The binder covers a surface of an ACT domain-containing protein from unclassified Gemmatimonadota where a helix, a connecting loop and the edge of a beta strand lie together. The patch offers hydrophobic side chains to pack against and backbone groups available for hydrogen bonding. All structures and binding effects described here are predicted by computation, and none has been measured in a laboratory.

Target sequence: MSGVSAPPPHSAHTVAVLLDDALVTLNRAFGVLRRRNVPIEGLALHPSGTAGVSRLTFVLKADPLTADRVAQQLHKMIGVRSVMVLANDDSSTEAKR

Starting binder, a 63-residue minibinder: GEREERERNRALFAHLPAILRLMVRLRRARSRAAKERILREIARMAAEFNRKYGFRISIRLDV

Folding the sequences together gives this model.
């Protein structure tokens, strides 16, 4: 019944980062994104509800492996509290019914 | 395509440091009027970028 699955397409991955609300931490996070040169379709910086901590959310147009690599790199940074990747992964689950 | 995406990424990363500097100034501002002026400047920069490149920057801050 299932057909041959295609390679994973580029899709939108929302990455939500809780990080210290300091210029150096934010600049480092942006440095990661710049260095990897992955297309970014949206960026939001909002208060997290905790003083001195902000939520940086951005949307990557990339394959899931690249999105995971970016998230892992960000998670290792000093001043980053947590990283969550939310994917619209209907195509990545392949034949899920 | 690819050239357009590279230009958009370069422009994004050229704009982000300026926005970060405004955010530092926002946190240091002591009056509501100064904070509002800085917020308007941040919003103007984001709106100009979004219009020019079809990109969505959203910055919301405690003020």
């Amino acid at each position: 019944m299932s057909g041959v699955s295609a390679p994973p397409p580029h899709s939108a991955h929302t990455v939500a980062v809780l990080l210290d609300d300091a210029l150096v931490t934010l600049n480092r996070a942006f440095g990661v994104l710049r260095r990897r040169n992955v297309p970014i379709e949206g960026l939001a910086l909002h208060p997290s509800g905790t003083a001195g901590v902000s939520r940086l959310t951005f949307v990557l147009k990339a394959d899931p492996l690249t999105a995971d690599r970016v998230a892992q790199q960000l998670h290792k940074m000093i001043g980053v509290r947590s990283v969550m990747v939310l994917a619209n992964d209907d195509s990545s689950t392949e034949a899920k019914r | 395509g690819e050239r357009e995406e590279r230009e958009r990424n370069r422009a994004l990363f050229a704009h982000l440091p300026a926005i970060l500097r405004l955010m530092v100034r926002l946190r240091r501002a002591r009056s509501r009027a100064a904070k509002e002026r800085i917020l308007r400047e941040i919003a103007r920069m984001a709106a100009e970028f979004n219009r020019k490149y079809g990109f969505r920057i959203s910055i919301r801050l405690d003020v």

The binder's first helix runs across target residues Leu23, Phe30 and Ile40, while a short strand near its C terminus pairs with the target's backbone at Leu43 and Leu45. Each step makes one mutation in the baseline, meaning the best design so far, and is judged against it.

## Step 1: Phe13 to Ile

Binder Phe13, in the first helix, rests against target Phe30, Leu33, Arg34 and Ile40. Changing it to Ile is predicted to be damaging, so Phe stays. The mutant cannot be placed reliably on the target, which leaves no new contacts to inspect. A shorter, beta-branched side chain probably cannot fill the space that the aromatic ring spans.

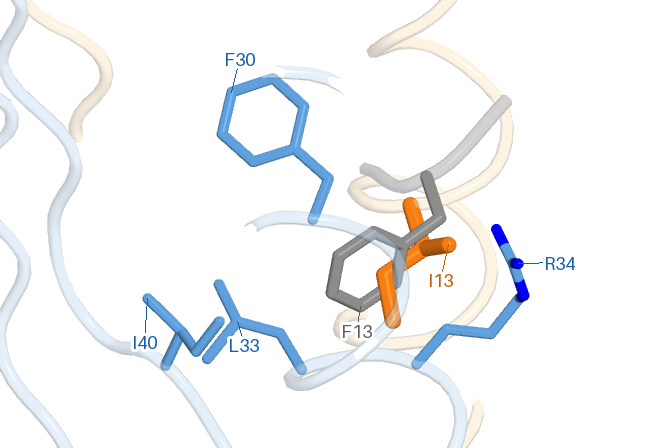
Phe13 to Ile, with the old side chain in gray, the new one in orange, and target Phe30, Leu33, Arg34 and Ile40 in blue. These views use one predicted model apiece and draw its polar contacts as dashes; the discussion ignores those that don't recur across predictions.

## Step 2: Leu61 to Tyr

Leu61 sits in the binder's C-terminal loop and only grazes target Pro47. Tyr is predicted to be tolerated, with no gain, and the baseline keeps Leu. The larger ring brushes target Asp21 as well as Pro47, but both contacts seem too slight to matter.

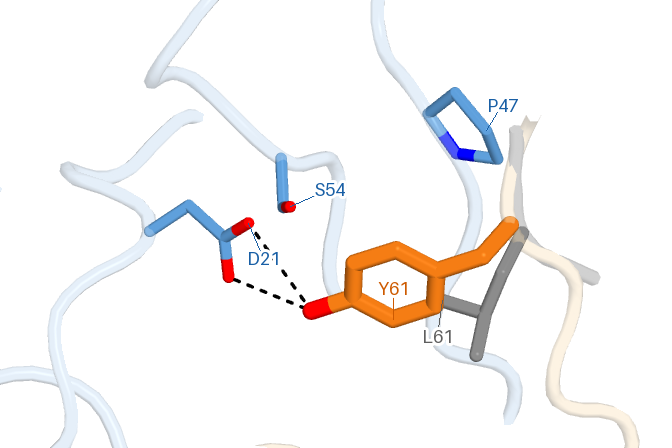
Leu61 to Tyr, shown with target Asp21, Pro47 and Ser54.

## Step 3: Asp62 to Ser

In the same binder loop, Asp62 leans on target Pro47. Replacing it with Ser is expected to leave affinity about the same, and the mutation is not kept. Ser hardly reaches the proline, which suggests that neither this packing nor the negative charge contributes much.

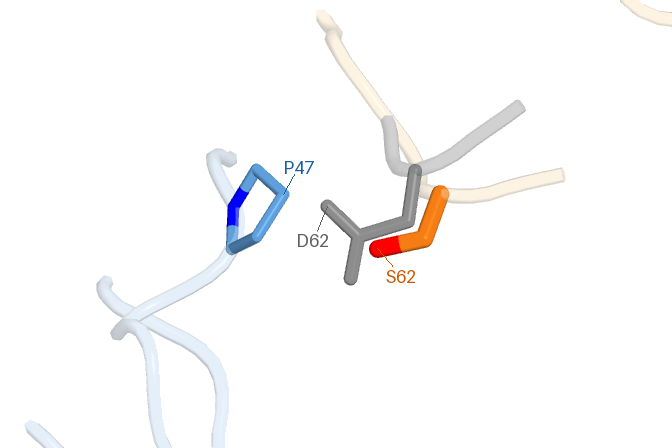
Asp62 to Ser beside target Pro47.

## Step 4: Phe55 to Val

Phe55, in the loop just before the binder's strand, lies over target Ile40, Glu41 and Gly42. Val is predicted to be tolerated, though without a benefit that would displace Phe. It makes only glancing contact with the same residues, so a large ring appears to be dispensable here.

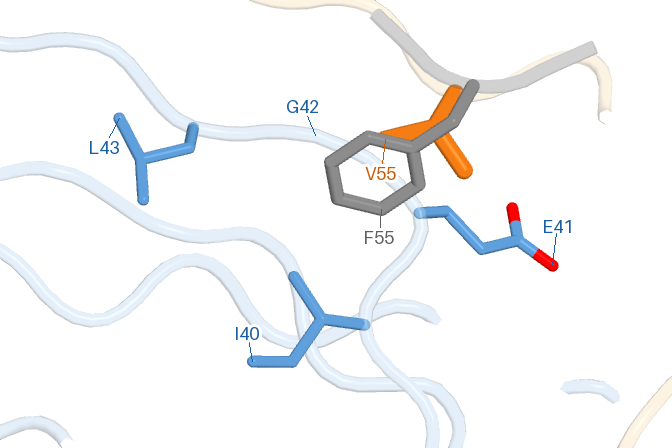
Phe55 to Val, with target Ile40, Glu41, Gly42 and Leu43.

## Step 5: Leu16 to Val

From the binder's first helix, Leu16 reaches target Phe30 and Leu43. Shortening it to Val is predicted neither to stabilize nor to destabilize the complex, and Leu remains. Val still meets Phe30 but falls short of Leu43, and the remaining hydrophobic contact may be enough.

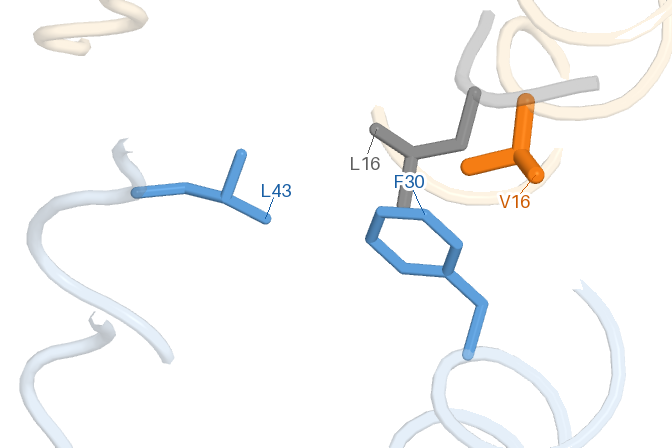
Leu16 to Val near target Phe30 and Leu43.

## Step 6: Ile57 to Leu

Ile57, on the binder's strand, makes only marginal contact with target Leu43. The mutation to Leu is expected to enhance affinity greatly, and this design becomes the baseline. Leu57 now packs against Leu43. The two isomers are similar in size and hydrophobicity, so shape is the likely explanation: branching one carbon farther from the backbone seems to bring the methyl groups onto the target's side chain.

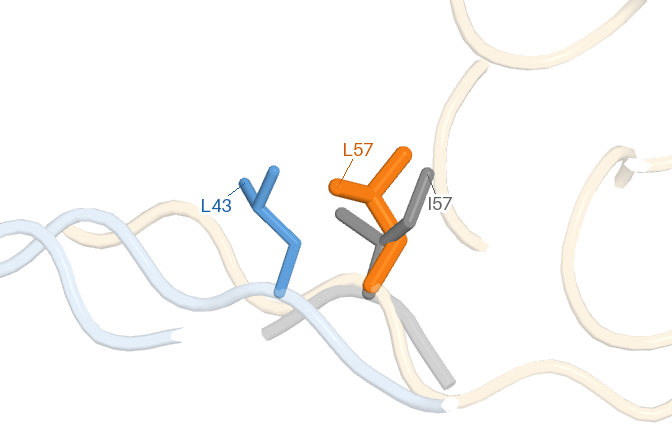
Ile57 to Leu next to target Leu43.

## Step 7: Gly1 to Ser

Gly1, at the binder's N terminus, has no lasting contact with the target. Ser is predicted to be advantageous and is carried forward along with Leu57. It makes no steady contact either, so the interface does not explain the gain. An effect on the start of the helix is possible, since Ser often caps helices.

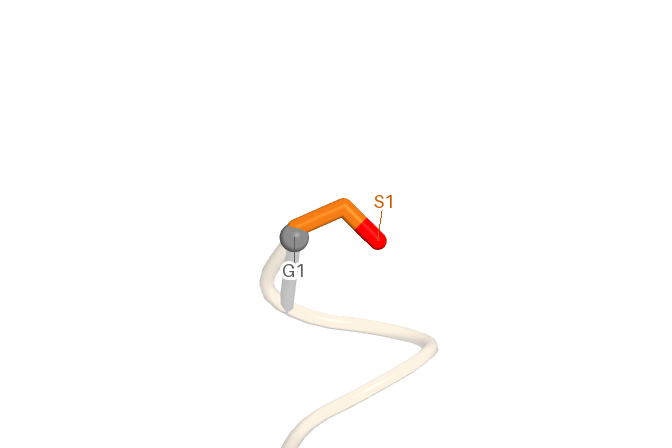
Gly1 to Ser, with no target residue close enough to be drawn.

## Step 8: Met23 to His

Binder Met23 extends from the first helix to target Leu23 and Leu45. His is predicted to destabilize the complex severely, and Met is retained. The imidazole contacts target Asp21 and hydrogen bonds to it, but no longer packs against either leucine. The new polar interaction apparently cannot pay for the lost hydrophobic packing.

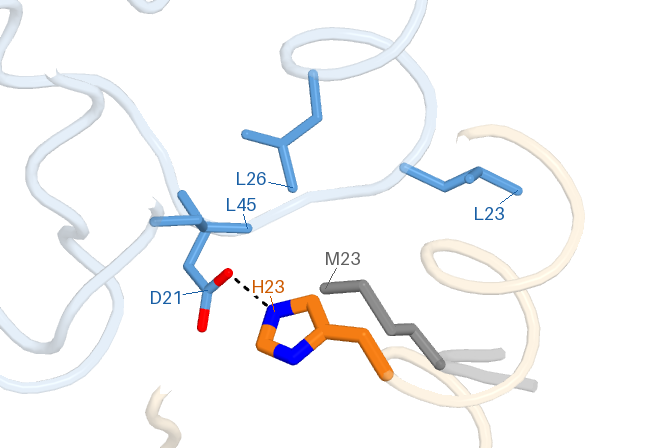
Met23 to His among target Asp21, Leu23, Leu26 and Leu45.

## Step 9: Ser58 to Ala

Ser58, in the binder's strand, forms backbone hydrogen bonds with target Leu43 and Leu45, sits against Ala44 and hydrogen bonds to His46. Ala is expected to reduce affinity, so the baseline keeps Ser. The backbone pairing and the Ala44 contact survive, while the bond to His46 disappears. Because the mutation removes only the hydroxyl, that bond is the likeliest source of the difference.

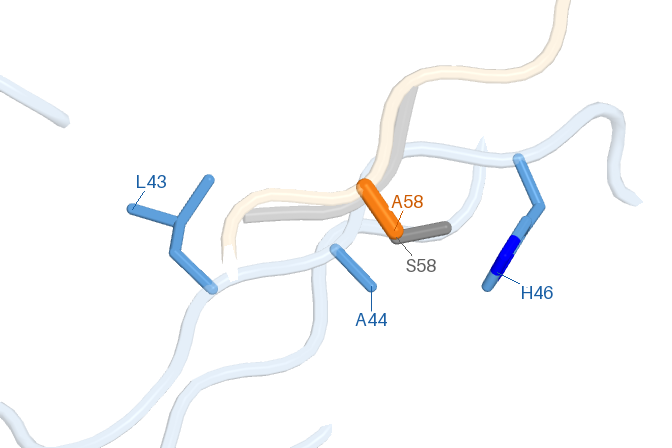
Ser58 to Ala, with target Leu43, Ala44 and His46.

## Step 10: Asn9 to Met

Asn9, early in the binder's first helix, hydrogen bonds to the backbone of target Val38 and Ile40. Met is predicted to be tolerated but no better, and is not adopted. It packs against target Pro39 and Ile40 instead. Meanwhile binder Glu5 picks up contact with Pro39, and binder Phe13 loses its contact with Ile40. The gains and losses may roughly cancel.

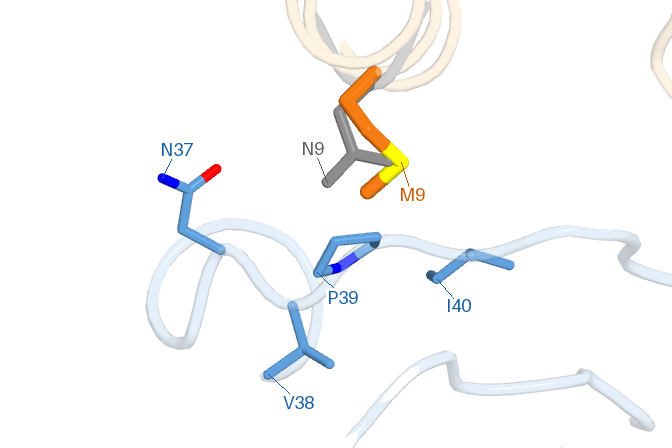
Asn9 to Met alongside target Asn37, Val38, Pro39 and Ile40.

## Step 11: Val24 to Phe

Val24, farther along that binder helix, touches target Leu23. With Phe in its place, predicted affinity is essentially unchanged, and Val stays. The ring meets the same leucine and finds no further partner, so its extra bulk probably goes unused.

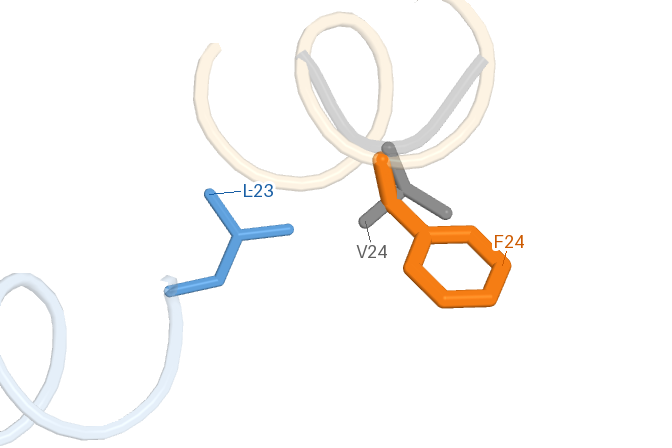
Val24 to Phe beside target Leu23.

## Step 12: His15 to Val

His15 belongs to the binder's first helix but does not steadily engage the target. Val is predicted to stabilize the complex and joins Ser1 and Leu57 in the baseline. It also stays clear of the target. Elsewhere, binder Leu16 gains packing on target Leu43, a contact also seen in the starting design, while binder Arg27 loses its packing and salt bridge with target Asp21. The benefit is presumably indirect, perhaps a small change in how the helix settles.

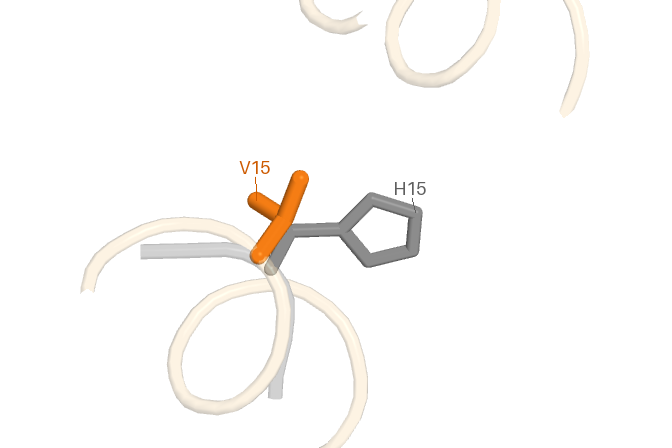
His15 to Val, with no target residue near enough to show.

## Step 13: Leu57 to Met

On the binder's strand, Leu57 packs against target Leu43. Met is predicted to be tolerated, and with no improvement Leu is kept. Met only skims Leu43, but binder Arg27 recovers its packing and salt bridge with target Asp21, and binder Arg60 gains a hydrogen bond to target His46. These may offset the looser fit, or Met may share with Leu the advantage of lacking Ile's beta branch.

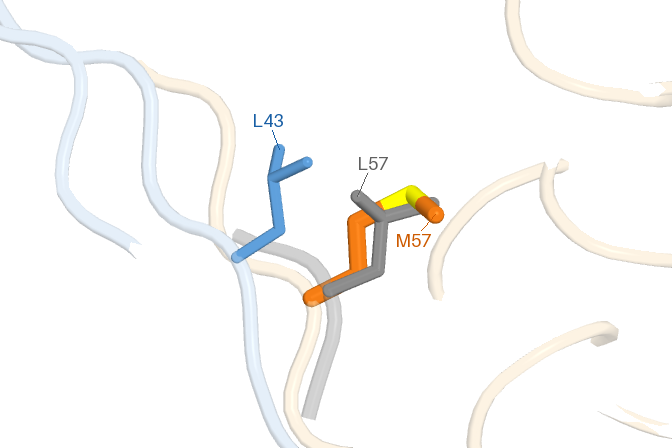
Leu57 to Met next to target Leu43.

## Step 14: Met23 to Leu

Binder Met23 bridges target Leu23 and Leu45 in the current baseline. The mutation to Leu is predicted to be damaging and is dropped. The new side chain retains just a faint contact with target Leu45. Hydrophobicity alone therefore seems insufficient, and the long, flexible chain of Met probably reaches both leucines in a way that neither Leu nor His can.

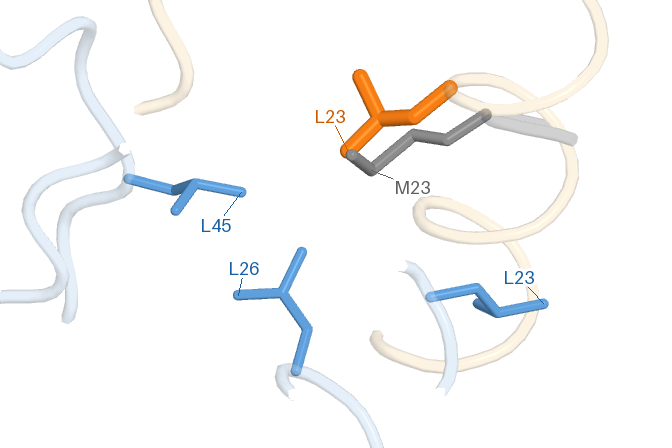
Binder Met23 to Leu, with target Leu23, Leu26 and Leu45.

## Step 15: Arg27 to Glu

Arg27, late in the binder's first helix, hydrogen bonds to the backbone of target Asp21 and lies against target Leu23. Reversing its charge with Glu is expected to have little effect on affinity, and Arg remains. Glu keeps the leucine contact and loses the hydrogen bond, which suggests that this bond is worth little.

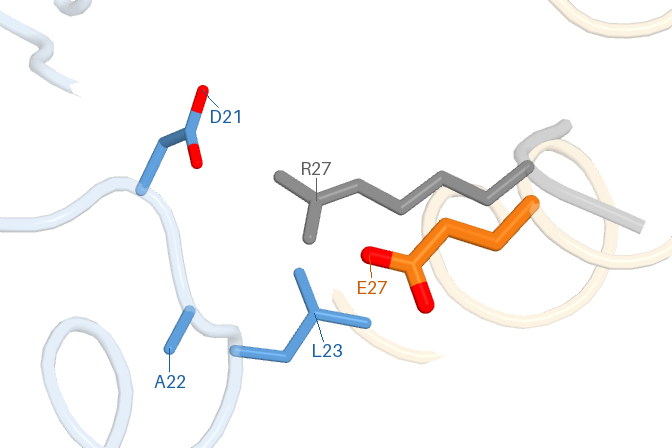
Arg27 to Glu near target Asp21, Ala22 and Leu23.

## Step 16: Ala14 to Arg

Ala14, in the binder's first helix, has no persistent partner on the target. Arg is predicted to be tolerated and leaves the baseline as it is. It finds no partner either. Both residues suit a helix, and the longer side chain probably just extends into solvent.

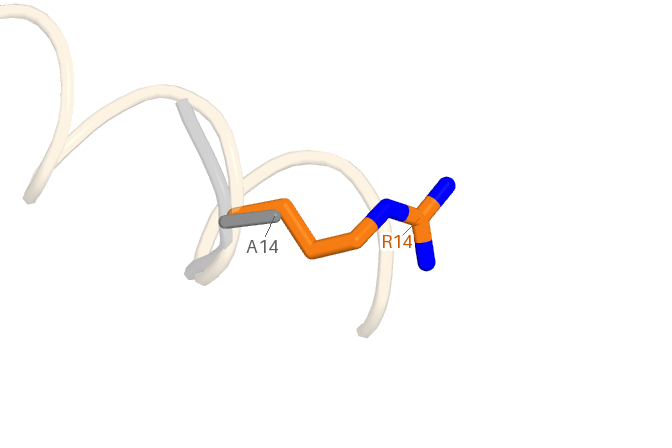
Ala14 to Arg, with no target residue within drawing range.

## Step 17: Arg60 to Val

Arg60, on the binder's strand, pairs with the backbone of target Leu45 and rests on His46. Val is predicted to leave the complex about as stable, and is not carried forward. It preserves both interactions and adds packing on target Pro47. This position likely contributes mainly through its backbone, which either residue can supply.

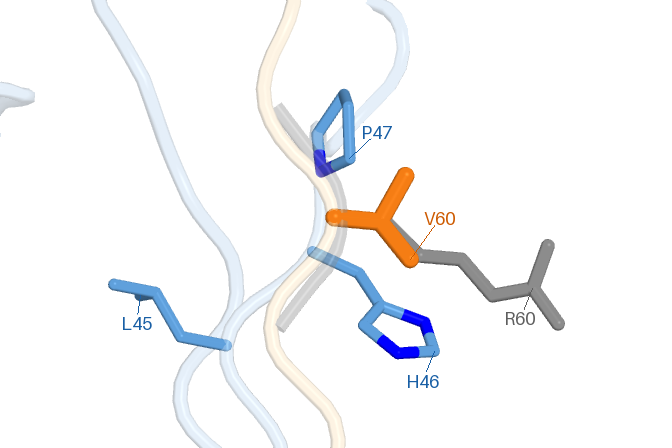
Arg60 to Val, with target Leu45, His46 and Pro47.

## Step 18: Val24 to Asp

Binder Val24 still contacts target Leu23 from the first helix. Asp is predicted to be tolerated, with no advantage over Val, which stays. Even this charged side chain packs against the leucine. Since Val, Phe and Asp fare alike, the position is probably a partly exposed one at the rim of the interface.

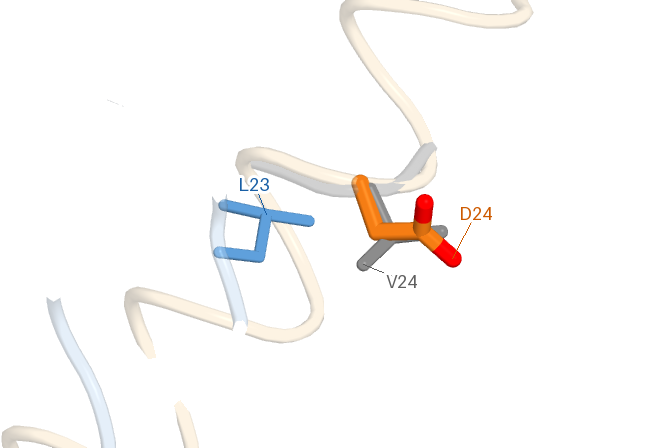
Val24 to Asp beside target Leu23.

## The best design and what the target favors

The best design carries Gly1 to Ser, His15 to Val and Ile57 to Leu. It is predicted to form a far more favorable complex than the starting binder, and its interface is modelled with confidence.

Final sequence: SEREERERNRALFAVLPAILRLMVRLRRARSRAAKERILREIARMAAEFNRKYGFRLSIRLDV

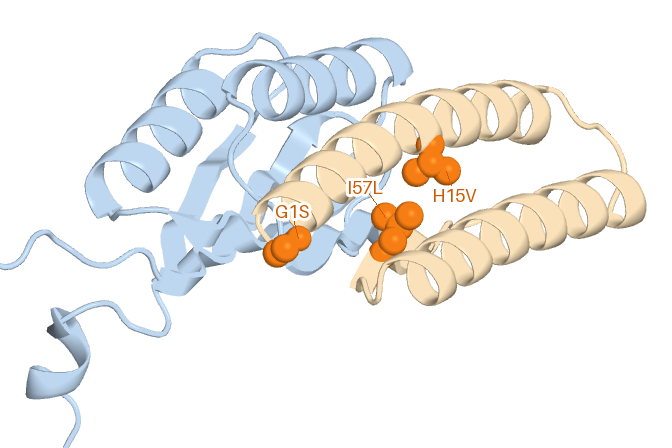
The whole final complex, with the target in pale blue, the binder in pale orange and the side chains that differ from the start as orange spheres.

The predictions favor a binder that pairs with the target's strand and covers the hydrophobic surface beside it. Binder residues 56, 58 and 60 supply the backbone hydrogen bonds to target Leu43 and Leu45. Along that strand, position 57 does much better with Leu than with Ile against target Leu43, and Met is an acceptable substitute. Position 58 favors Ser, whose hydroxyl can reach target His46.

On the binder's helix, the predictions favor aromatic Phe13 against target Leu33, Arg34 and Ile40, and long, flexible Met23 between target Leu23 and Leu45. Binder Leu12 and Leu20 also line this face, though neither is varied here. Away from the interface, Ser1 and Val15 are preferred for reasons the contacts leave open.

Binder positions 9, 14, 16, 24, 27, 55, 60, 61 and 62 accept the substitutions tried, each made singly, so a visible contact is not always an important one. The changes to avoid, on these predictions, are Ile at binder position 13 or 57, removal of the Ser58 hydroxyl, and replacement of Met23 with Leu or, above all, with polar His.